Side-chain changes in a minibinder against a streptococcal bacteriocin immunity protein

The starting design is a helical minibinder of 79 residues, modelled lying across a largely helical surface of a bacteriocin immunity protein from an unclassified Streptococcus. All structures and binding effects described here come from computation, and none has been measured.

Target sequence, possibly a single domain of the protein: MMNYEKMITDVLNDPEVKQNQQLHTLFSKSLSRYLKNHDRTEIAYLVNDISYYLILNNYIAPKIVLDFATKTQKELHRLRGLGSALDMLATSILGFVIKEKVK

Starting binder sequence: MVLEIIRLMAQVLAELAGLPESIPVYDLAEFILESHRDIFEQYRDDPEHGPEVLRKIRENLARLLKTVKEARAEQEREQ

Predicted structure:
């Protein structure tokens, strides 16, 4: 079981993250919300926000942020009882194809 | 652009399915593909942010495809 409070606190203390106001704010706000109810939904929202940041920034980010996002996404998949991430991706991509055909 | 992105995701997935999960780049490439799938789904119909997000997704997936193909080629040479 992951200790998200400690993990996010470690990210906030990282020197490279402290110099990145956008990322620091993102993690700070997520921690504040998570501490109110310890709801893992807040962690899923954080990973989604990190993904958006990374996509717009060509995946250039402090290593601790990339490690956090990667480990956390794998844990969120494990909790959903996923068999294979590739199977889930294949299903999603097929759904996109079907949606475009209906247009 | 939407169909091109869907095609790129399918191509990356096919390349990943051909790689051993033990290769160090595998987990990162899988995360990148999933991230792009998630953000694509969220923004594909967003008139305000969608166009720029989709352009970035296309660019990133094209680069990821090259990276995964190179990893497969190198893995085959190490046979």
């Amino acid at each position: 079981m992951m200790n998200y409070e400690k993990m996010i606190t470690d990210v906030l203390n990282d020197p490279e993250v402290k110099q990145n106001q956008q990322l620091h704010t993102l993690f700070s706000k997520s921690l504040s919300r998570y501490l109110k109810n310890h709801d893992r939904t807040e962690i899923a929202y954080l990973v989604n926000d990190i993904s958006y940041y990374l996509i717009l920034n060509n995946y250039i980010a402090p290593k601790i942020v990339l490690d956090f996002a990667t480990k956390t996404q794998k844990e969120l998949h494990r909790l959903r009882g996923l068999g294979s991430a590739l199977d889930m991706l294949a299903t999603s991509i097929l759904g996109f194809v079907i949606k475009e055909k209906v247009k | 652009m939407v169909l091109e992105i869907i095609r790129l995701m399918a191509q990356v997935l096919a390349e990943l399915a051909g790689l051993p999960e033990s290769i160090p780049v595998y987990d990162l490439a899988e995360f990148i593909l999933e991230s792009h799938r998630d953000i694509f789904e969220q923004y594909r119909d967003d008139p305000e942010h969608g166009p720029e997000v989709l352009r970035k997704i296309r660019e990133n997936l094209a680069r990821l495809l090259k990276t995964v193909k190179e990893a497969r080629a190198e893995q085959e040479r190490e046979q």

The binder's first helix lays I6, M9, L13 and L16 along a hydrophobic stretch of the target formed by L86, L89, A90, I93 and F96. Its second helix runs through the middle of the interface, with F31 and I39 against the target's surface around S51, L54 and I55, and L33, R37 and F40 facing the hydrophobic stretch. The binder loop that follows meets the target's charged K99, E100 and K103, while the third helix reaches target residues I55, L56 and N58. Each round makes one substitution in the best design so far, which at first is the starting design.

Round 1. R44F is predicted to weaken binding greatly and is dropped. The binder's loop arginine forms a salt bridge with target E100, although it also lies near the like charges of target K99 and K103. With phenylalanine, the binder has no reliable placement on the target. A large nonpolar ring may be a poor match for this charged patch, but that is only an inference.

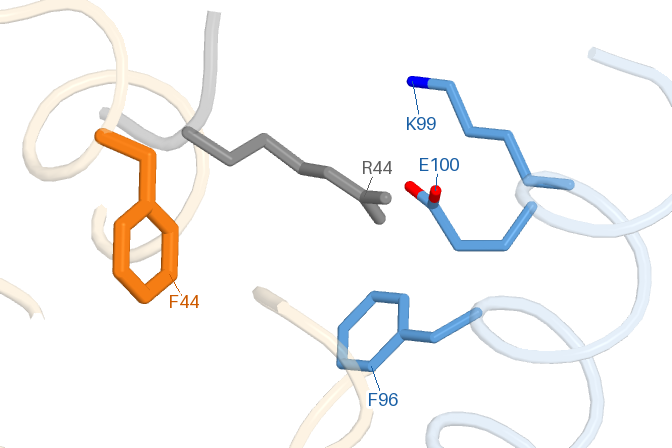
R44F overlaid on the earlier design's pose near target F96, K99 and E100, with the old side chain gray, the new one orange and target residues blue. The close-ups each come from a single predicted structure, whose polar contacts are dashed; some don't hold up in repeat predictions, and the text doesn't count them.

Round 2. E41Y ranks worse and is set aside. Glutamate and tyrosine both rest against target F96 from the second helix, so the ring finds no new partner. Meanwhile, binder R37 stops packing against target S92, and binder D45 loses its salt bridge to target K99. The larger side chain may be unsettling its neighbours.

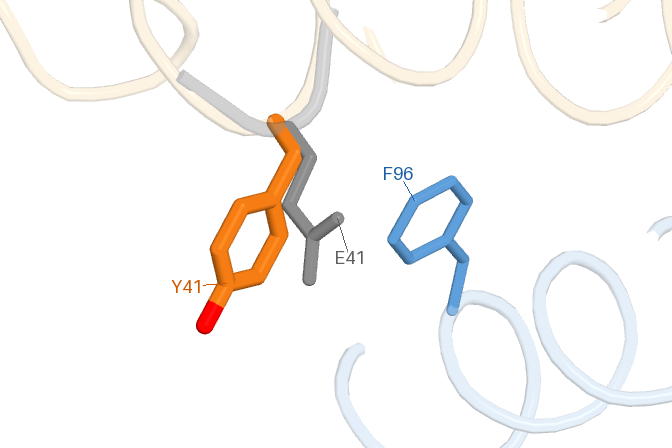
E41Y beside target F96.

Round 3. Y26H comes out far behind in the prediction, so the tyrosine stays. In the second helix it only grazes target L86, yet histidine leaves the position of the whole binder uncertain. So slight a contact does not explain the result. The tyrosine may help support the binder's own fold.

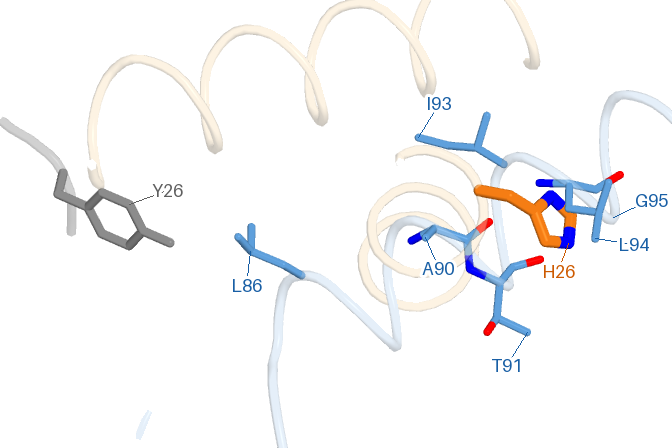
Y26H overlaid on the earlier design's pose, with target L86, A90, I93 and L94.

Round 4. R37W is expected to hurt and is not kept. The arginine lies across target L89, S92 and F96 and hydrogen-bonds to S92. Tryptophan keeps the packing and adds target I93, but gives up the hydrogen bond. Binder V2 and R44 gain contact with target F96, and binder H36 bonds to target Y59, while binder V2 and L3 leave target E100 and binder M9 leaves target I93. These shifts suggest that the bulky ring crowds the first helix.

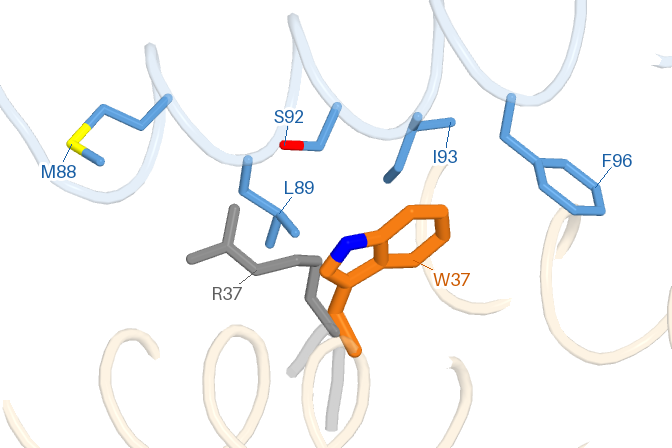
R37W among target M88, L89, S92, I93 and F96.

Round 5. With K56R, the design is predicted to bind much worse, and the lysine is retained. From the third helix, it lies along target I55 and L56 and hydrogen-bonds to target N58. Arginine preserves the charge, but no dependable complex emerges. Its broad, flat tip may not fit where the small amino group of lysine does.

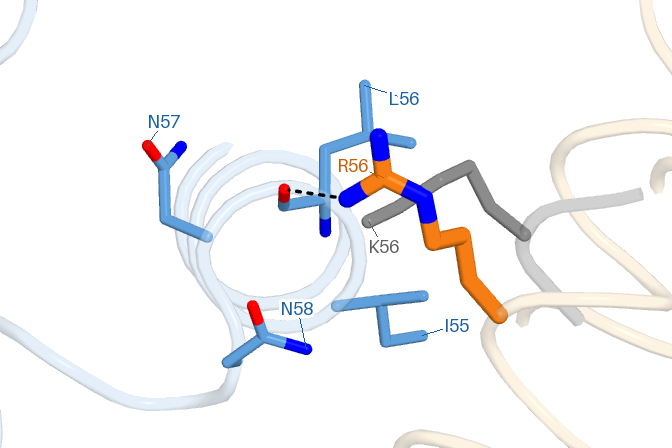
K56R next to target I55, L56, N57 and N58.

Round 6. F31L ranks far worse and is discarded. The binder's phenylalanine nestles among target L54, Y59, A69, T70 and Q73, bridging separate helices. Leucine is also hydrophobic, but the variant cannot be placed with confidence. The site probably needs the reach and flat face of an aromatic ring.

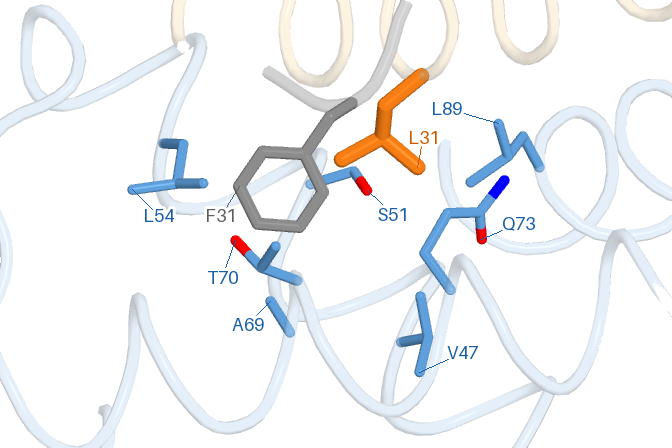
F31L among target S51, L54, A69, T70 and Q73.

Round 7. The prediction puts F40M behind, so it goes no further. The binder's phenylalanine packs against target F96, whereas methionine makes no lasting contact with the target. Binder M9 also loses target F96, and binder R37 loses target L89. Binder H36 and I57 gain contacts with target Y59 and I55 respectively, and binder R44 moves away from target K99, but this evidently does not compensate. A rigid ring seems to hold this hydrophobic cluster together better than a flexible chain.

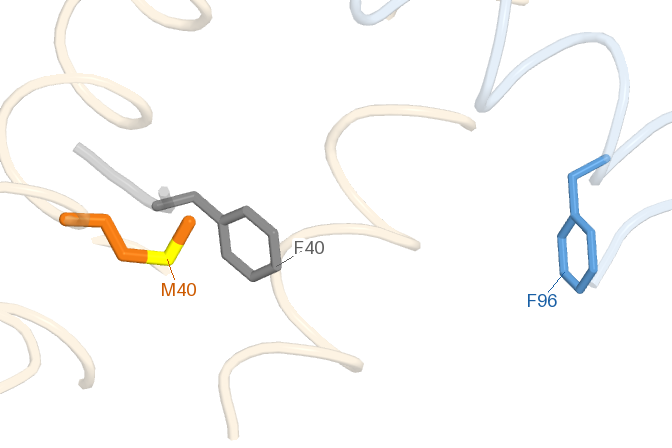
F40M beside target F96.

Round 8. I39V is expected to hurt badly and is left behind. The isoleucine sits on the second helix against target S51, Y52 and I55. Valine is shorter by just one carbon, yet the modelled binder no longer settles into a clear position. The extra carbon may be needed for a close fit against this target helix.

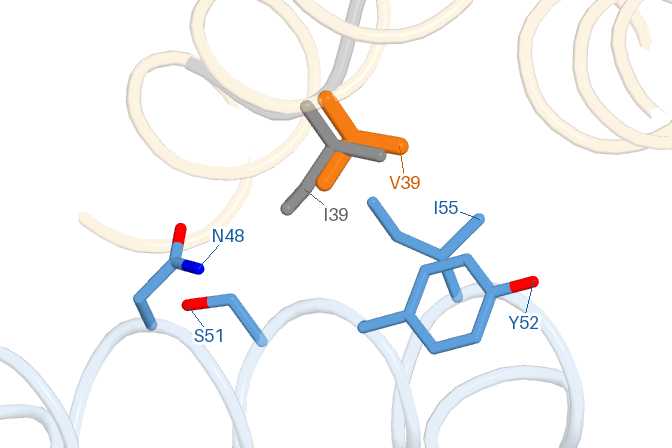
I39V with target N48, S51, Y52 and I55.

Round 9. I32K is predicted to strengthen binding, and the variant becomes the best design so far. Both side chains lie against Y59 in a target loop, so the contacts do not explain the gain. One possibility is that lysine's carbon chain can cover the ring while its charged end faces water, which would suit a partly exposed position.

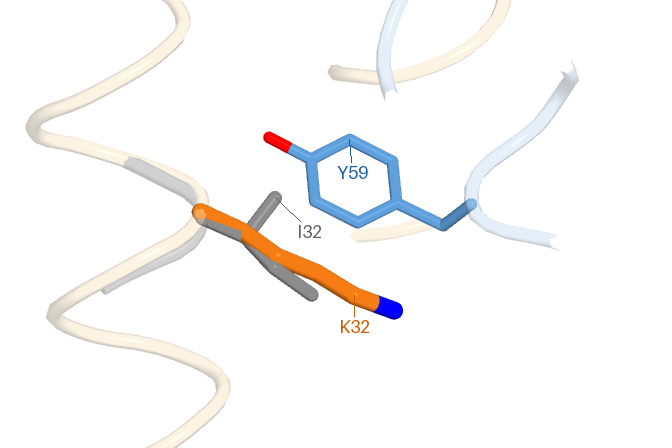
I32K beside target Y59.

Round 10. H49K ranks better and is carried forward together with I32K. The histidine, in the binder's third helix, has no persistent contact with the target, and lysine only brushes target Y52. That is too little to account for the improvement. Lysine favours helices more than histidine does, so the benefit may arise within the binder.

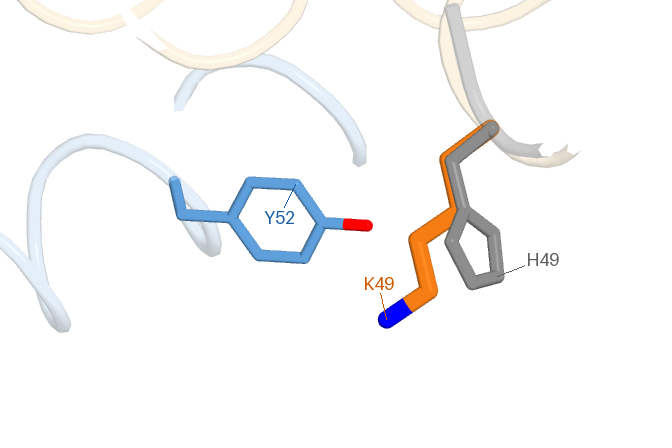
H49K near target Y52.

Round 11. E30M leaves predicted binding about the same and is not adopted. The glutamate rests on target A85 from the second helix. Methionine keeps that contact and reaches target L86, but binder L16 loses its own contact with that leucine. One hydrophobic partner appears simply to replace another.

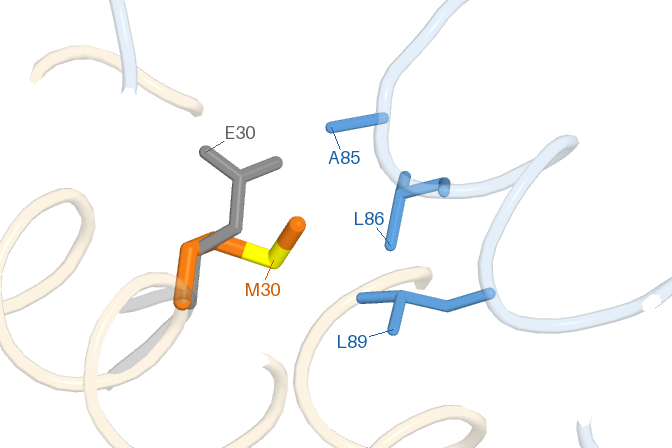
E30M with target A85, L86 and L89.

Round 12. L33N is predicted to bind far worse, and the leucine remains. It packs from the second helix against target L89, whereas the asparagine variant yields no trustworthy arrangement of the complex. A polar amide is probably costly on this hydrophobic surface, and asparagine may also destabilize the binder's helix.

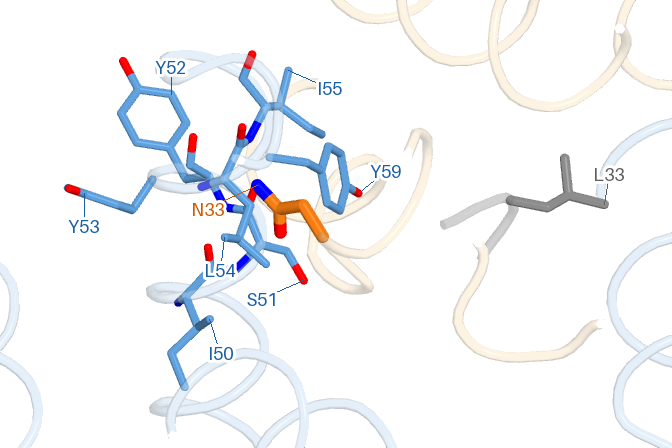
L33N overlaid on the earlier design's pose, with target S51, Y52, L54, I55 and Y59.

Round 13. R44H ranks about level, so the arginine stays. Histidine holds no stable target contact, giving up both the salt bridge to target E100 and the repulsion from target K99 and K103. Binder D45 also loses its bridge to target K99. The lost attraction and repulsion may roughly cancel. This suggests that the result in round 1 owes more to phenylalanine itself than to the missing salt bridge, although the two rounds start from slightly different designs.

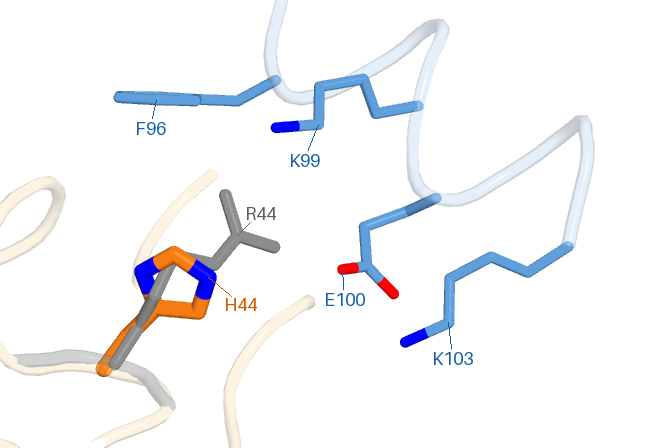
R44H near target F96, K99, E100 and K103.

Round 14. H36S comes out ahead in the prediction and joins I32K and H49K in the best design so far. The histidine lies against target I55 and Y59, while serine instead hydrogen-bonds to Y59. Binder K32 gains a backbone hydrogen bond with the same tyrosine, and binder K56 and I57 pack against target I55. Binder F31 loses its packing with target Y59, as does binder E34 with target H77. The smaller side chain plausibly lets the binder settle closer around the target loop.

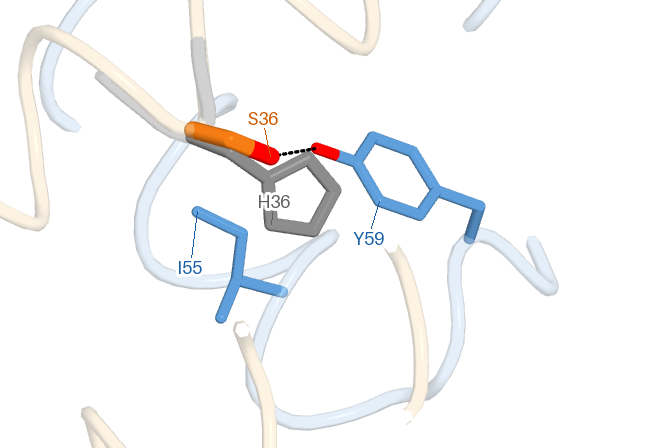
H36S beside target I55 and Y59.

Round 15. F31Y makes little difference to the ranking and is not taken up. Tyrosine preserves the ring's contacts with target L54, A69, T70 and Q73 and adds a hydrogen bond to target S51, while binder S35 stops packing against that serine. The new bond may only repay the cost of burying a hydroxyl. Taken with round 6, this points to the aromatic ring as the feature that matters.

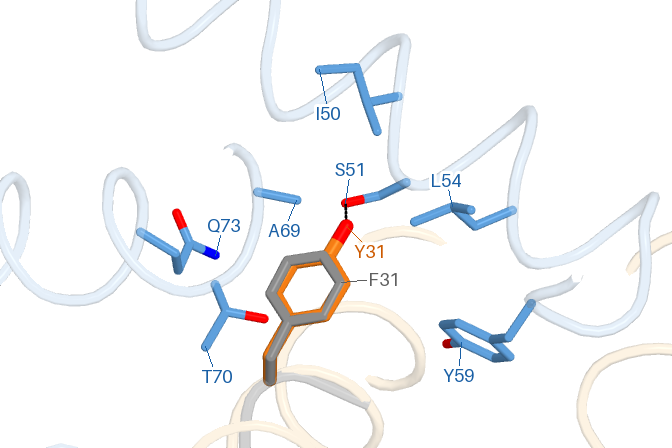
F31Y among target S51, L54, Y59, A69, T70 and Q73.

Round 16. R37I is expected neither to help nor to hurt, and the arginine is kept. Isoleucine maintains contact with target L89 and F96 and trades target S92, including the hydrogen bond, for target I93. Binder E34 regains target H77, while binder L13 and E30 lose target L89 and A85 respectively. The hydrogen bond thus seems replaceable, which supports bulk as the problem with tryptophan in round 4.

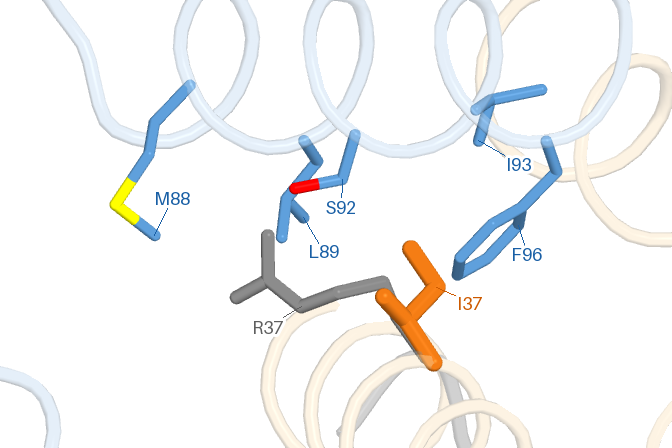
R37I among target M88, L89, S92, I93 and F96.

Round 17. With D45E, predicted binding is essentially unchanged, so the aspartate stays. In the current design, this loop residue forms salt bridges with target K99 and K103. The longer glutamate pairs only with K103, and binder E34 picks up contact with target H77. Either acid appears to suit these flexible lysines.

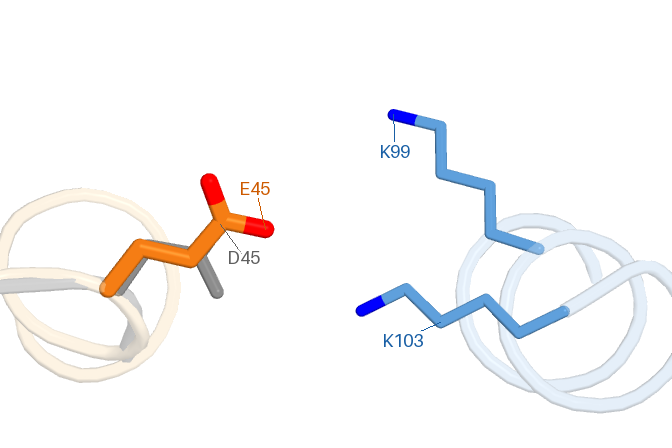
D45E with target K99 and K103.

Round 18. A10E comes out about even in the prediction and is not retained. The alanine, on the first helix, makes only glancing contact with target I93, and glutamate lightly touches both target I93 and V97. Binder L13 loses target I93, while binder E34 gains target H77. The position probably lies far enough toward the rim for the charge to stay in water.

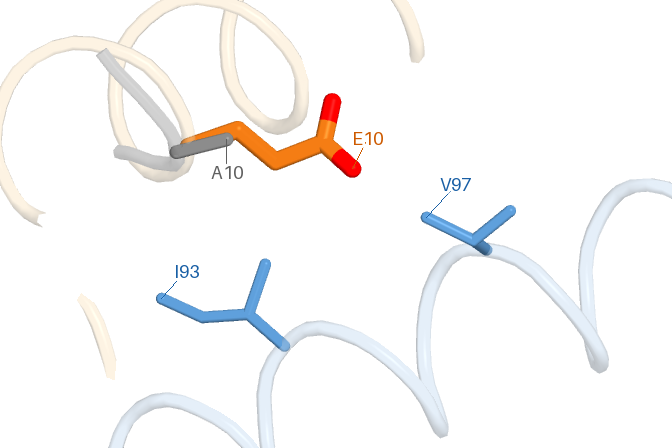
A10E near target I93 and V97.

The best design overall carries I32K, H49K and H36S. It ranks far better than the starting design, and its interface is predicted with confidence.

Final binder sequence: MVLEIIRLMAQVLAELAGLPESIPVYDLAEFKLESSRDIFEQYRDDPEKGPEVLRKIRENLARLLKTVKEARAEQEREQ

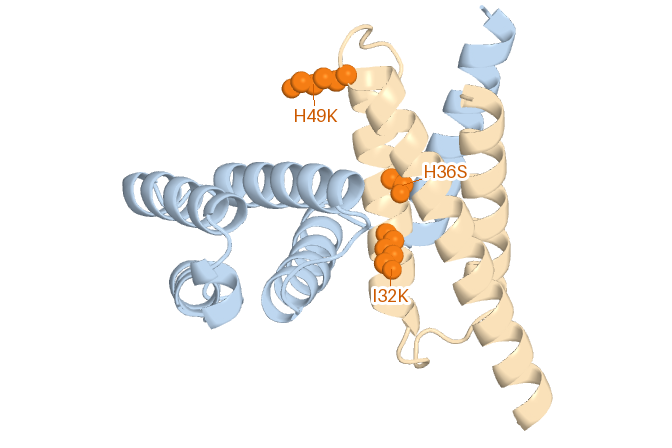
The final complex, with the target pale blue, the binder pale orange and the side chains that differ from the start as orange spheres.

For this target, the predictions favor closely fitted hydrophobic side chains on the binder's second helix. They call for an aromatic ring at position 31 among target L54, A69, T70 and Q73, leucine at 33 against target L89, isoleucine at 39 against target S51, Y52 and I55, and phenylalanine at 40 against target F96. Binder position 37 accepts arginine or isoleucine. The first helix covers the target's hydrophobic stretch from L86 to F96, although its main contact residues were not varied.

Around the target's N58 and Y59 loop, the predictions favor lysine at binder position 32, a small hydrogen-bonding serine at 36, and lysine over arginine at 56. They also prefer tyrosine at 26 and lysine at 49 over histidine, for reasons the contacts leave open. Binder positions 10, 30 and 45 tolerate the substitutions tried, and 44 tolerates histidine.

The changes to avoid, according to the predictions, are smaller side chains at binder positions 31 and 39, a polar amide at 33, methionine at 40, and large aromatic rings at 37, 41 and 44. An added contact is no guarantee of better predicted binding, since here it often comes with the loss of a neighbouring one.